# Fitting a nanobody to a bacterial MoaD family protein

This site on a bacterial MoaD family protein poses a mixed chemical problem. Exposed leucine and phenylalanine side chains lie beside acidic loops and several arginines, so a binder must cover greasy surface while accommodating both kinds of charge.

Target: MSIKVRIPHTLRRLTGEQEVIELNAATVADAVDAMHARYNGIRERIMDKTGHIRGSVLVFVNEEDIRFLQNESTPLKDGDEISIVPAYAGG

Starting nanobody: QVQLQESGGGLVQPGGSLRLSCTASESISHLALMGWYRQISGKERELVARISIKKGRADYSDSVKGRFTITRDNTKNTVYLQMNSLKRGDTAVYYCNALRKVNREYYNIWGQGTQVTVSS

In silico complex, binder last:
């Protein structure tokens, strides 16, 4: 599944200042794994130690919050866009 | 831009109820989400409840499920948090939050906070 991930400004230092990155992934969890393989440290900014999205982070697939879908197991299709959004602070 | 005003906080005994209100300065129909976060003294701000404005779906933290209910009234640009069966551990400053999408980016908007104190 060829998908796009939109990176918030607060995380762009980890992705070499890329706003949008392209990945192959079948689920949201797979997308985070693929990001971590490319960008050291990015998983810890998105997920907690138990493998769940941090409470301080929102994740959208095509403008729908994954908490209203299947969370980390939310399936992805070709052309899907994931948005990672800090839920707290930063303005 | 969009401003959020909380009300309804106060002092209540354990087991009591309060209803918080959050009114936006503009129509909420274009917001992605609204919700409530709280900050217990000495701790980080944490999610309490949030509601999808378009679809009306609500989500709750485990600590408040079954006791708190979030609802929206788009005609009044207001989101409510009904808090029942309050416990001393619910004492916190409660912040209204909205998430606005502008040009493919999401922006958090925060209220000033309202104190809820659960004490005998």
């Amino acid at each position: 599944m060829s998908i796009k991930v939109r990176i918030p400004h607060t995380l762009r230092r980890l992705t070499g200042e890329q706003e949008v990155i392209e990945l192959n992934a079948a689920t949201v969890a797979d997308a985070v794994d693929a990001m971590h393989a490319r960008y050291n440290g990015i998983r810890e900014r998105i997920m907690d130690k138990t493998g769940h999205i941090r409470g301080s982070v929102l994740v959208f697939v095509n403008e729908e919050d994954i908490r209203f879908l299947q969370n980390e197991s939310t399936p992805l299709k070709d052309g899907d866009e994931i948005s990672i959004v800090p839920a707290y602070a930063g303005g | 831009q969009v401003q959020l005003q909380e009300s309804g906080g106060g002092l209540v005994q354990p087991g009591g109820s309060l209803r918080l209100s959050c009114t936006a300065s503009e129509s909420i129909s274009h917001l992605a989400l609204m919700g409530w976060y709280r900050q217990i003294s000495g701790k980080e701000r944490e999610l309490v409840a949030r509601i999808s404005i378009k679809k009306g779906r609500a989500d709750y933290s485990d600590s408040v499920k079954g006791r708190f209910t979030i609802t929206r009234d788009n005609t009044k640009n207001t989101v409510y948090l009904q808090m029942n069966s309050l416990k001393r551990g619910d004492t916190a400053v409660y912040y209204c939050n909205a998430l606005r999408k502008v040009n493919r980016e999401y922006y958090n908007i925060w209220g000033q906070g309202t104190q809820v104190t659960v004490s005998s």

The structures and outcomes here are all computed, from models assessed at the interface, and none is measured. Numbering is sequential along each chain rather than by an antibody scheme. Target residues are labelled as such, and all others belong to the binder. Each mutant is made from and compared with the parent, the best design so far.

## 1. L33W, R104K, E105P, N108G

L33 touches target L58 and F60, R104 meets target R6, E105 pairs with target R12, and N108 hydrogen-bonds to the backbone of target P86. How does the mutant compare with the parent?

Prediction: It binds worse. The model cannot place it reliably, so no single mutation can be blamed.

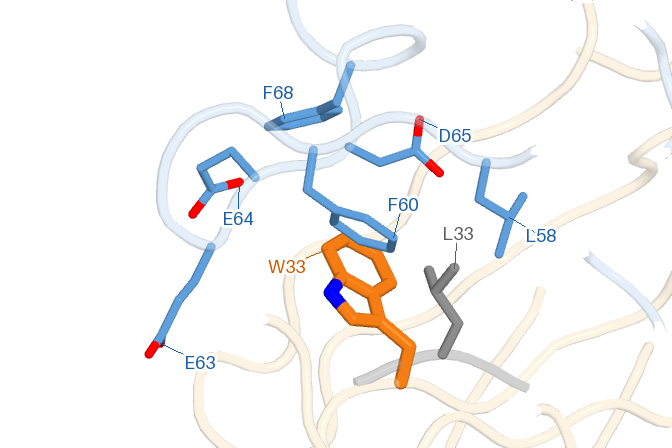
L33W near target L58 and F60, with the old side chain gray, the new one orange and target residues blue. Here and below, any dashes link polar atoms that lie close in one sampled model; the discussion ignores those that don't recur across predictions.

## 2. S52E, L99E, E105D, Y106F

S52 touches target F68, L99 and Y106 share target F60, and E105 pairs with target R12. How do these mutations affect binding?

Prediction: The mutant probably underperforms the parent. Its pose is uncertain, though putting a charge at the greasy L99 contact could be costly.

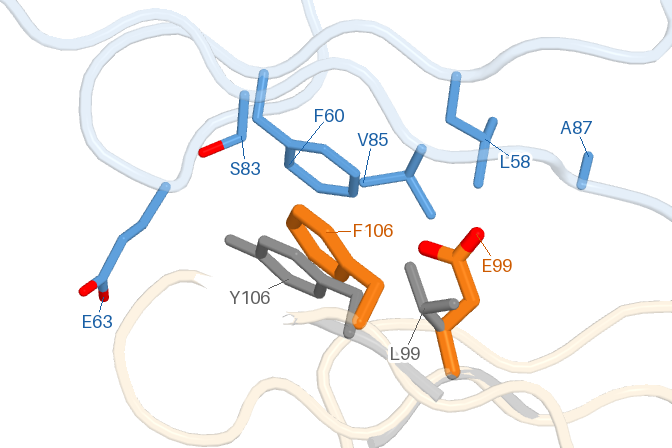
Y106F and L99E, laid onto the parent's pose, near target L58, F60 and V85.

## 3. L33V, K55Q, R57N, D59E

L33 covers target L58 and F60. In CDR2, K55 pairs with target E64, R57 touches target F68, and D59 pairs with target R67. Do the mutations weaken the interaction?

Prediction: Yes, they weaken it. No dependable pose emerges to show why.

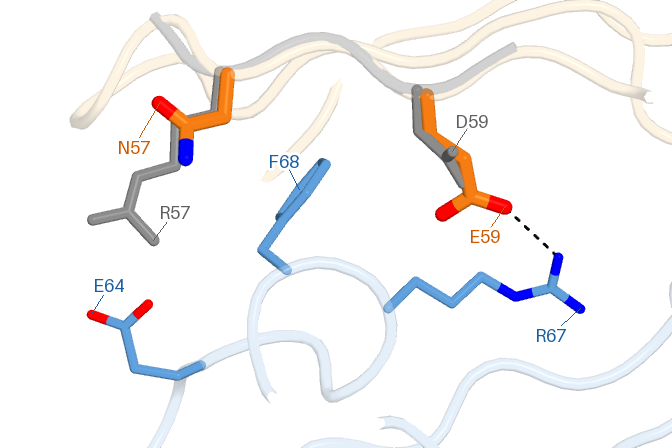
D59E and R57N near target E64, R67 and F68.

## 4. K55H

K55 forms a salt bridge with target E64. If you were ordering this mutant, would you expect better or worse binding?

Prediction: Neither, it is about the same. H55 hydrogen-bonds to target E64, apparently an adequate substitute.

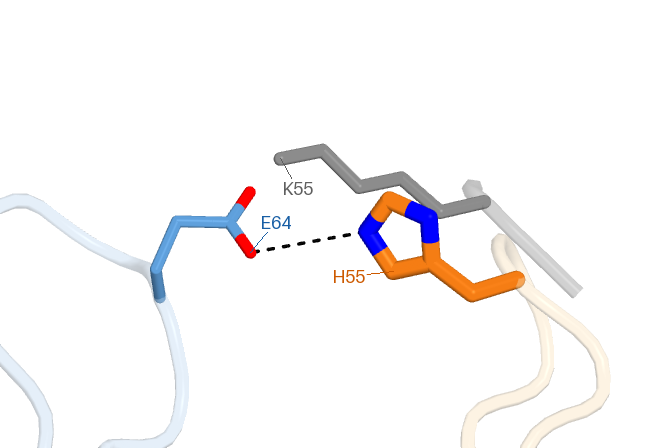
K55H beside target E64.

## 5. S52D

S52, in CDR2, rests against target F68. Is binding preserved?

Prediction: Preserved and improved, so this mutant becomes the parent. D52 keeps that contact, although it sits near the like charge of target E64. Elsewhere, N108 and W110 gain hydrogen bonds to the backbone of target A87, so the benefit may be indirect.

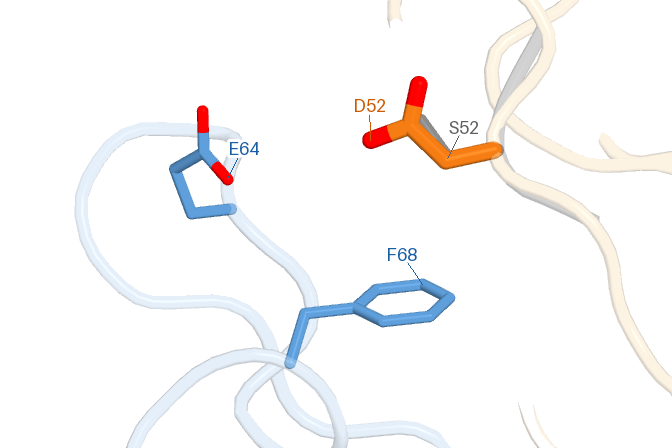
S52D near target E64 and F68.

## 6. D52L, N97Q, L99F, R104W

D52 touches target F68, N97 grazes target A87, L99 covers target L58 and F60, and R104 now pairs with target E81. True or false: this mutant is a weaker binder?

Prediction: True, it is far weaker. Several bulkier side chains may crowd the interface, but there is no trustworthy pose to confirm it.

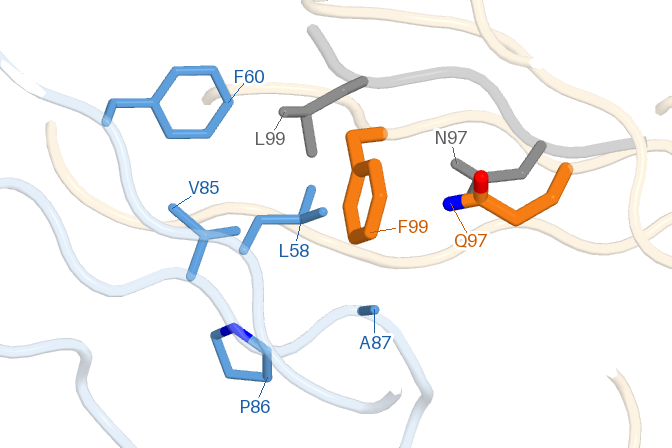
L99F and N97Q near target L58, F60 and A87.

## 7. R57W

R57 lies against target F68 and, in this parent, pairs with target E64. How does the mutant compare?

Prediction: It binds worse. W57 still touches target F68, but the aromatic contact apparently fails to repay the lost salt bridge.

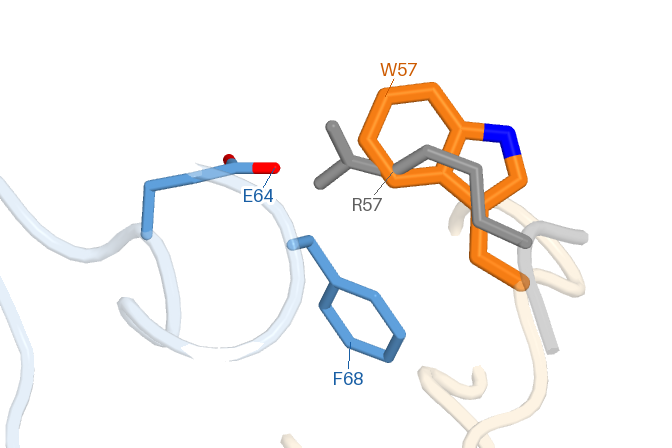
R57W near target E64 and F68.

## 8. N103D

N103, in CDR3, makes no lasting contact with the target. What does a negative charge here do?

Prediction: The mutant probably matches the parent. D103 also stays off the target, which likely explains the tolerance.

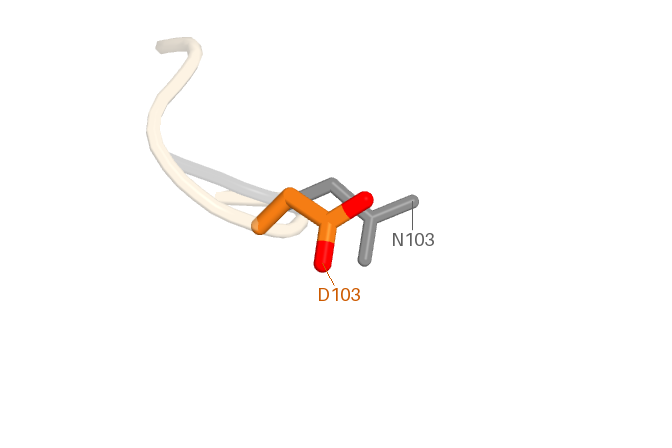
N103D, with no target residue close enough to draw.

## 9. N108L

N108, in CDR3, hydrogen-bonds to the backbone of target P86 and A87. Does leucine weaken the interaction?

Prediction: Yes. L108 touches target A87, but both hydrogen bonds vanish, as does the one from W110. This exposed backbone seems to need a polar partner.

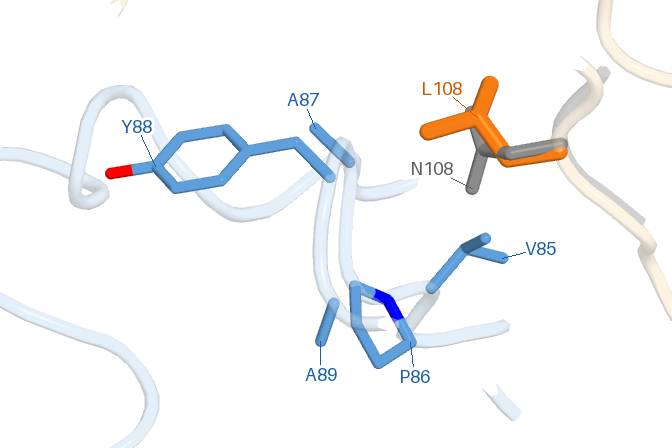
N108L beside target P86 and A87.

## 10. R57Y

R57 spans target E64 and F68. Would you expect better or worse binding with tyrosine?

Prediction: Worse; binding drops. Like tryptophan, Y57 keeps only the contact with target F68, suggesting that a ring is a poor trade for the charge.

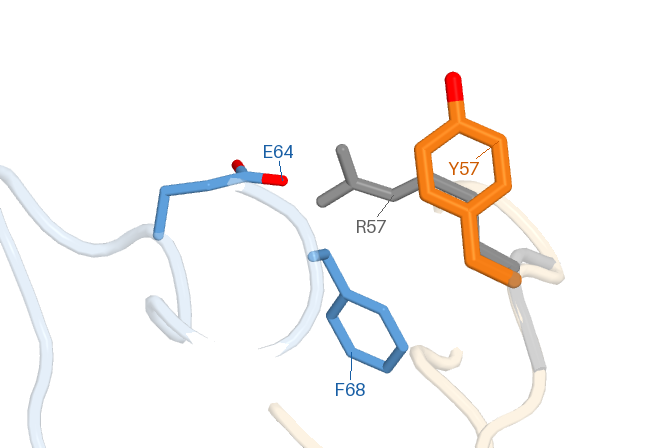
R57Y near target E64 and F68.

## 11. R50H, R57L, R104K, N108H

R50 pairs with target D65 but sits near positive target R67. R57 and R104 pair with target E64 and E81 respectively, and N108 bonds to the backbone of target P86 and A87. Is binding preserved?

Prediction: Preserved and improved, and all four mutations carry forward. H50 hydrogen-bonds to target D65 and reaches target F68, which L57 also touches. H108 keeps the bond to target P86. The salt bridges from positions 50, 57, 59 and 104 disappear, while framework E44 engages target R54 and S56. Less repulsion near target R67 may help, but no mutation can be credited alone.

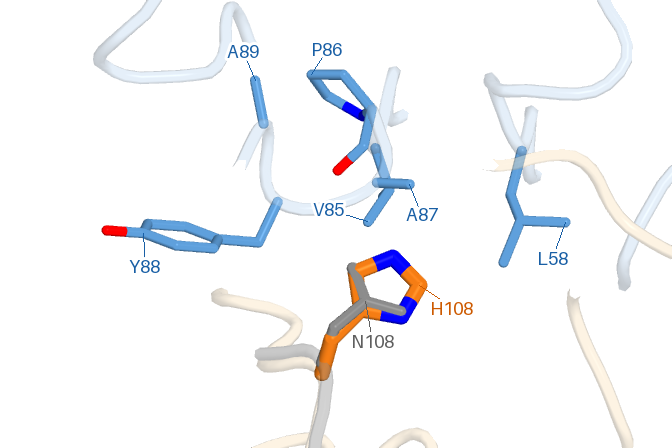
N108H near target V85, P86 and A87.

## 12. D59E

D59 now touches only target F68. True or false: glutamate makes the binder weaker?

Prediction: True, it becomes weaker. E59 reaches target R67 as well but forms no salt bridge, so the longer acid may be crowded without compensation.

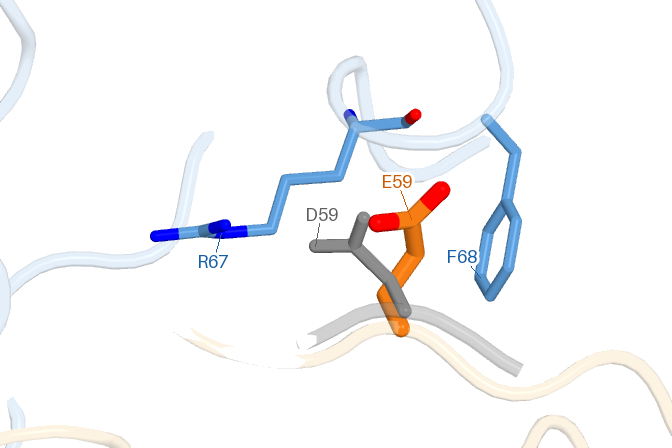
D59E near target R67 and F68.

## 13. L57I, D59E, L99I, K101N

L57 and D59 touch target F68, L99 covers target L58 and F60, and K101 pairs with target E63. How does the mutant compare?

Prediction: It binds worse. I99 loses target F60, N101 only brushes target E63, and H50 loses its hydrogen bond to target D65. D59E, unfavorable alone, may account for some of the decline.

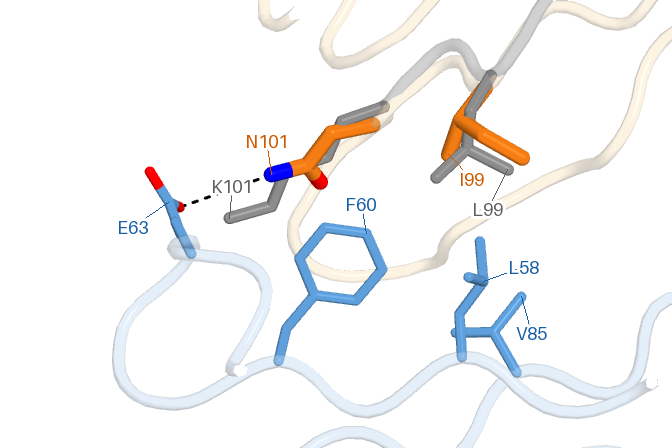
L99I and K101N near target L58, F60 and E63.

## 14. D59S

D59 sits against target F68 without a salt bridge. How does serine affect binding?

Prediction: The mutant probably outperforms the parent by a wide margin, and it becomes the new parent. S59 keeps the contact, and L33 also reaches target F68. A small, neutral side chain likely spares the cost of burying an unpaired charge against the ring.

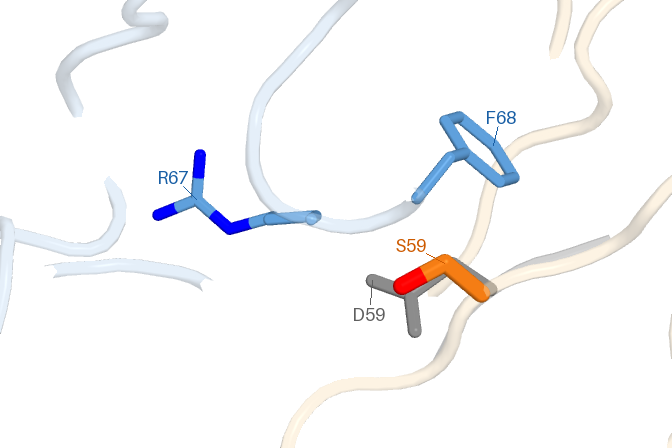
D59S near target R67 and F68.

## 15. H50R, S59D, K101L, N103R

H50 bonds to target D65, S59 touches target F68, K101 pairs with target E63, and N103 has no steady partner. Do the mutations weaken the interaction?

Prediction: Yes, greatly. R50 and D59 regain their salt bridges, but R50 again neighbors target R67. E44 loses its polar bonds, and L33 leaves target F68. Undoing the favorable D59S plausibly contributes.

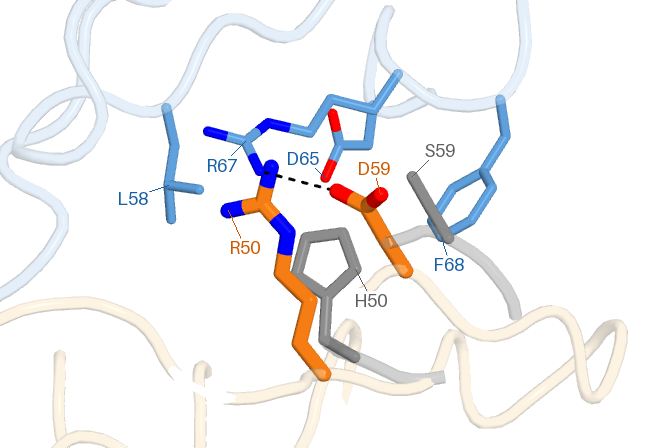
H50R and S59D near target D65, R67 and F68.

## 16. H108M

H108 hydrogen-bonds to the backbone of target P86. Would you expect better or worse binding with methionine?

Prediction: Far worse. M108 touches target L58, P86 and A87 but loses the hydrogen bond, while L33 slips from target F68 and L99 from target L58. As with leucine, a greasy side chain seems unable to replace the polar link.

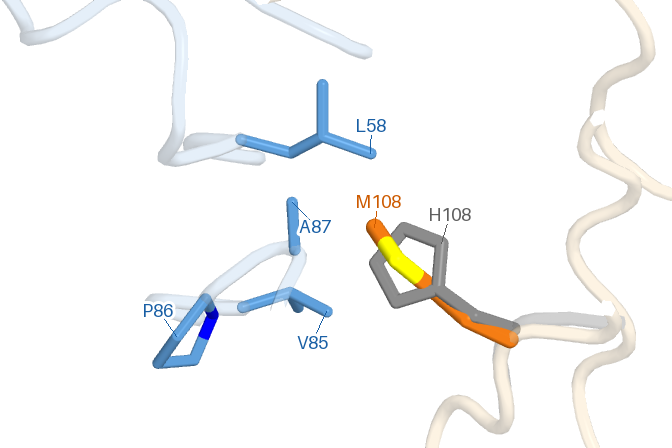
H108M near target L58, P86 and A87.

## 17. S59W

S59 lies against target F68. Is binding preserved with tryptophan?

Prediction: No, it is reduced. W59 touches target R67 and F68, but L33 loses target F68. The large ring probably exceeds the available room.

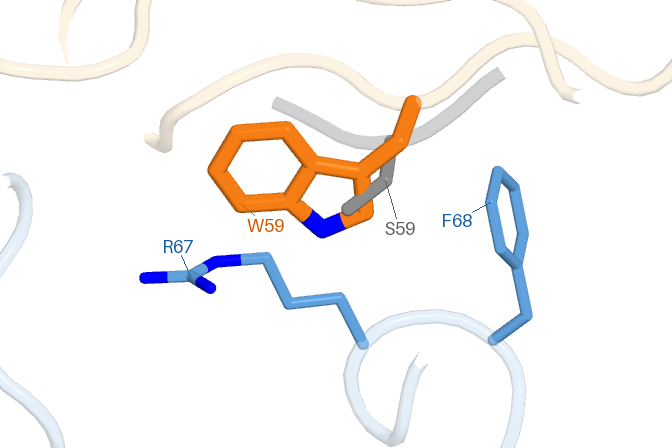
S59W near target R67 and F68.

## 18. K101L

K101, in CDR3, forms a salt bridge with target E63. True or false: leucine makes the binder weaker?

Prediction: False; binding barely shifts. L101 still rests against target E63, so the charge pair seems dispensable. The earlier drop in the mutant containing K101L probably arose from its other mutations.

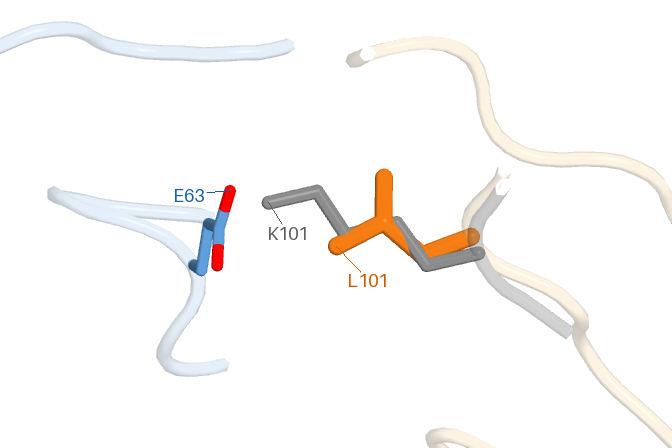
K101L beside target E63.

## 19. L99V

L99, in CDR3, covers target L58 and F60. How does valine compare?

Prediction: It binds comparably, so the parent stays. V99 loses target F60 and H50 loses its bond to target D65, but H50 and H108 both reach target L58, perhaps compensating.

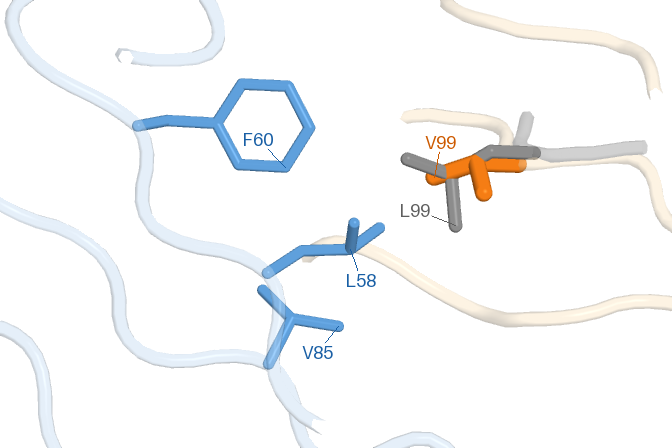
L99V near target L58, F60 and V85.

## What this target wants

The best design carries R50H, S52D, R57L, D59S, R104K and N108H. It has a confidently modelled interface and is predicted to bind far better than the start.

Final nanobody: QVQLQESGGGLVQPGGSLRLSCTASESISHLALMGWYRQISGKERELVAHIDIKKGLASYSDSVKGRFTITRDNTKNTVYLQMNSLKRGDTAVYYCNALRKVNKEYYHIWGQGTQVTVSS

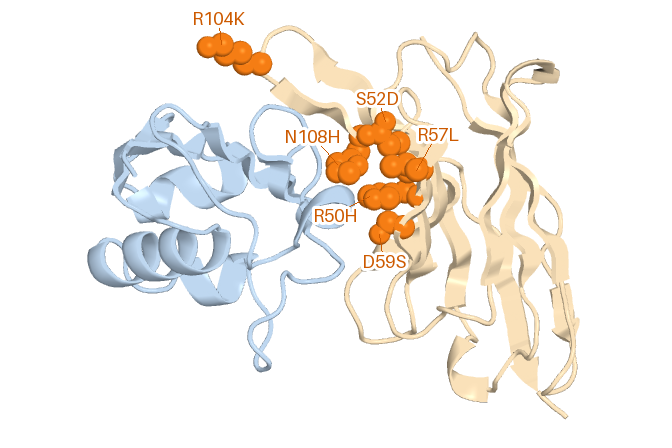
The final complex, with the target pale blue, the binder pale orange and side chains that differ from the start as orange spheres.

The predictions favor surrounding target F68 with modestly sized side chains, here L33, H50, D52, L57 and S59. The clearest gains from single mutations are aspartate at 52 and small, neutral serine at 59. Acids or tryptophan at 59 fare worse than serine, and large aromatics at 57 fare worse than arginine.

Target L58, F60 and V85 are covered by the hydrophobic side chains of L33, L99 and Y106, with valine tolerated at 99. Along the backbone of target P86 and A87, the models favor a hydrogen-bonding residue at 108, asparagine or histidine, supported by W110. Leucine and methionine are best avoided there.

Charge pairs appear more negotiable. Framework E44 pairs with target R54 in the final model, but position 55 accepts histidine, 101 accepts leucine, and 103 tolerates an acid. Overall, the predictions favor a close fit and satisfied backbone hydrogen bonds over extra bulk or additional salt bridges.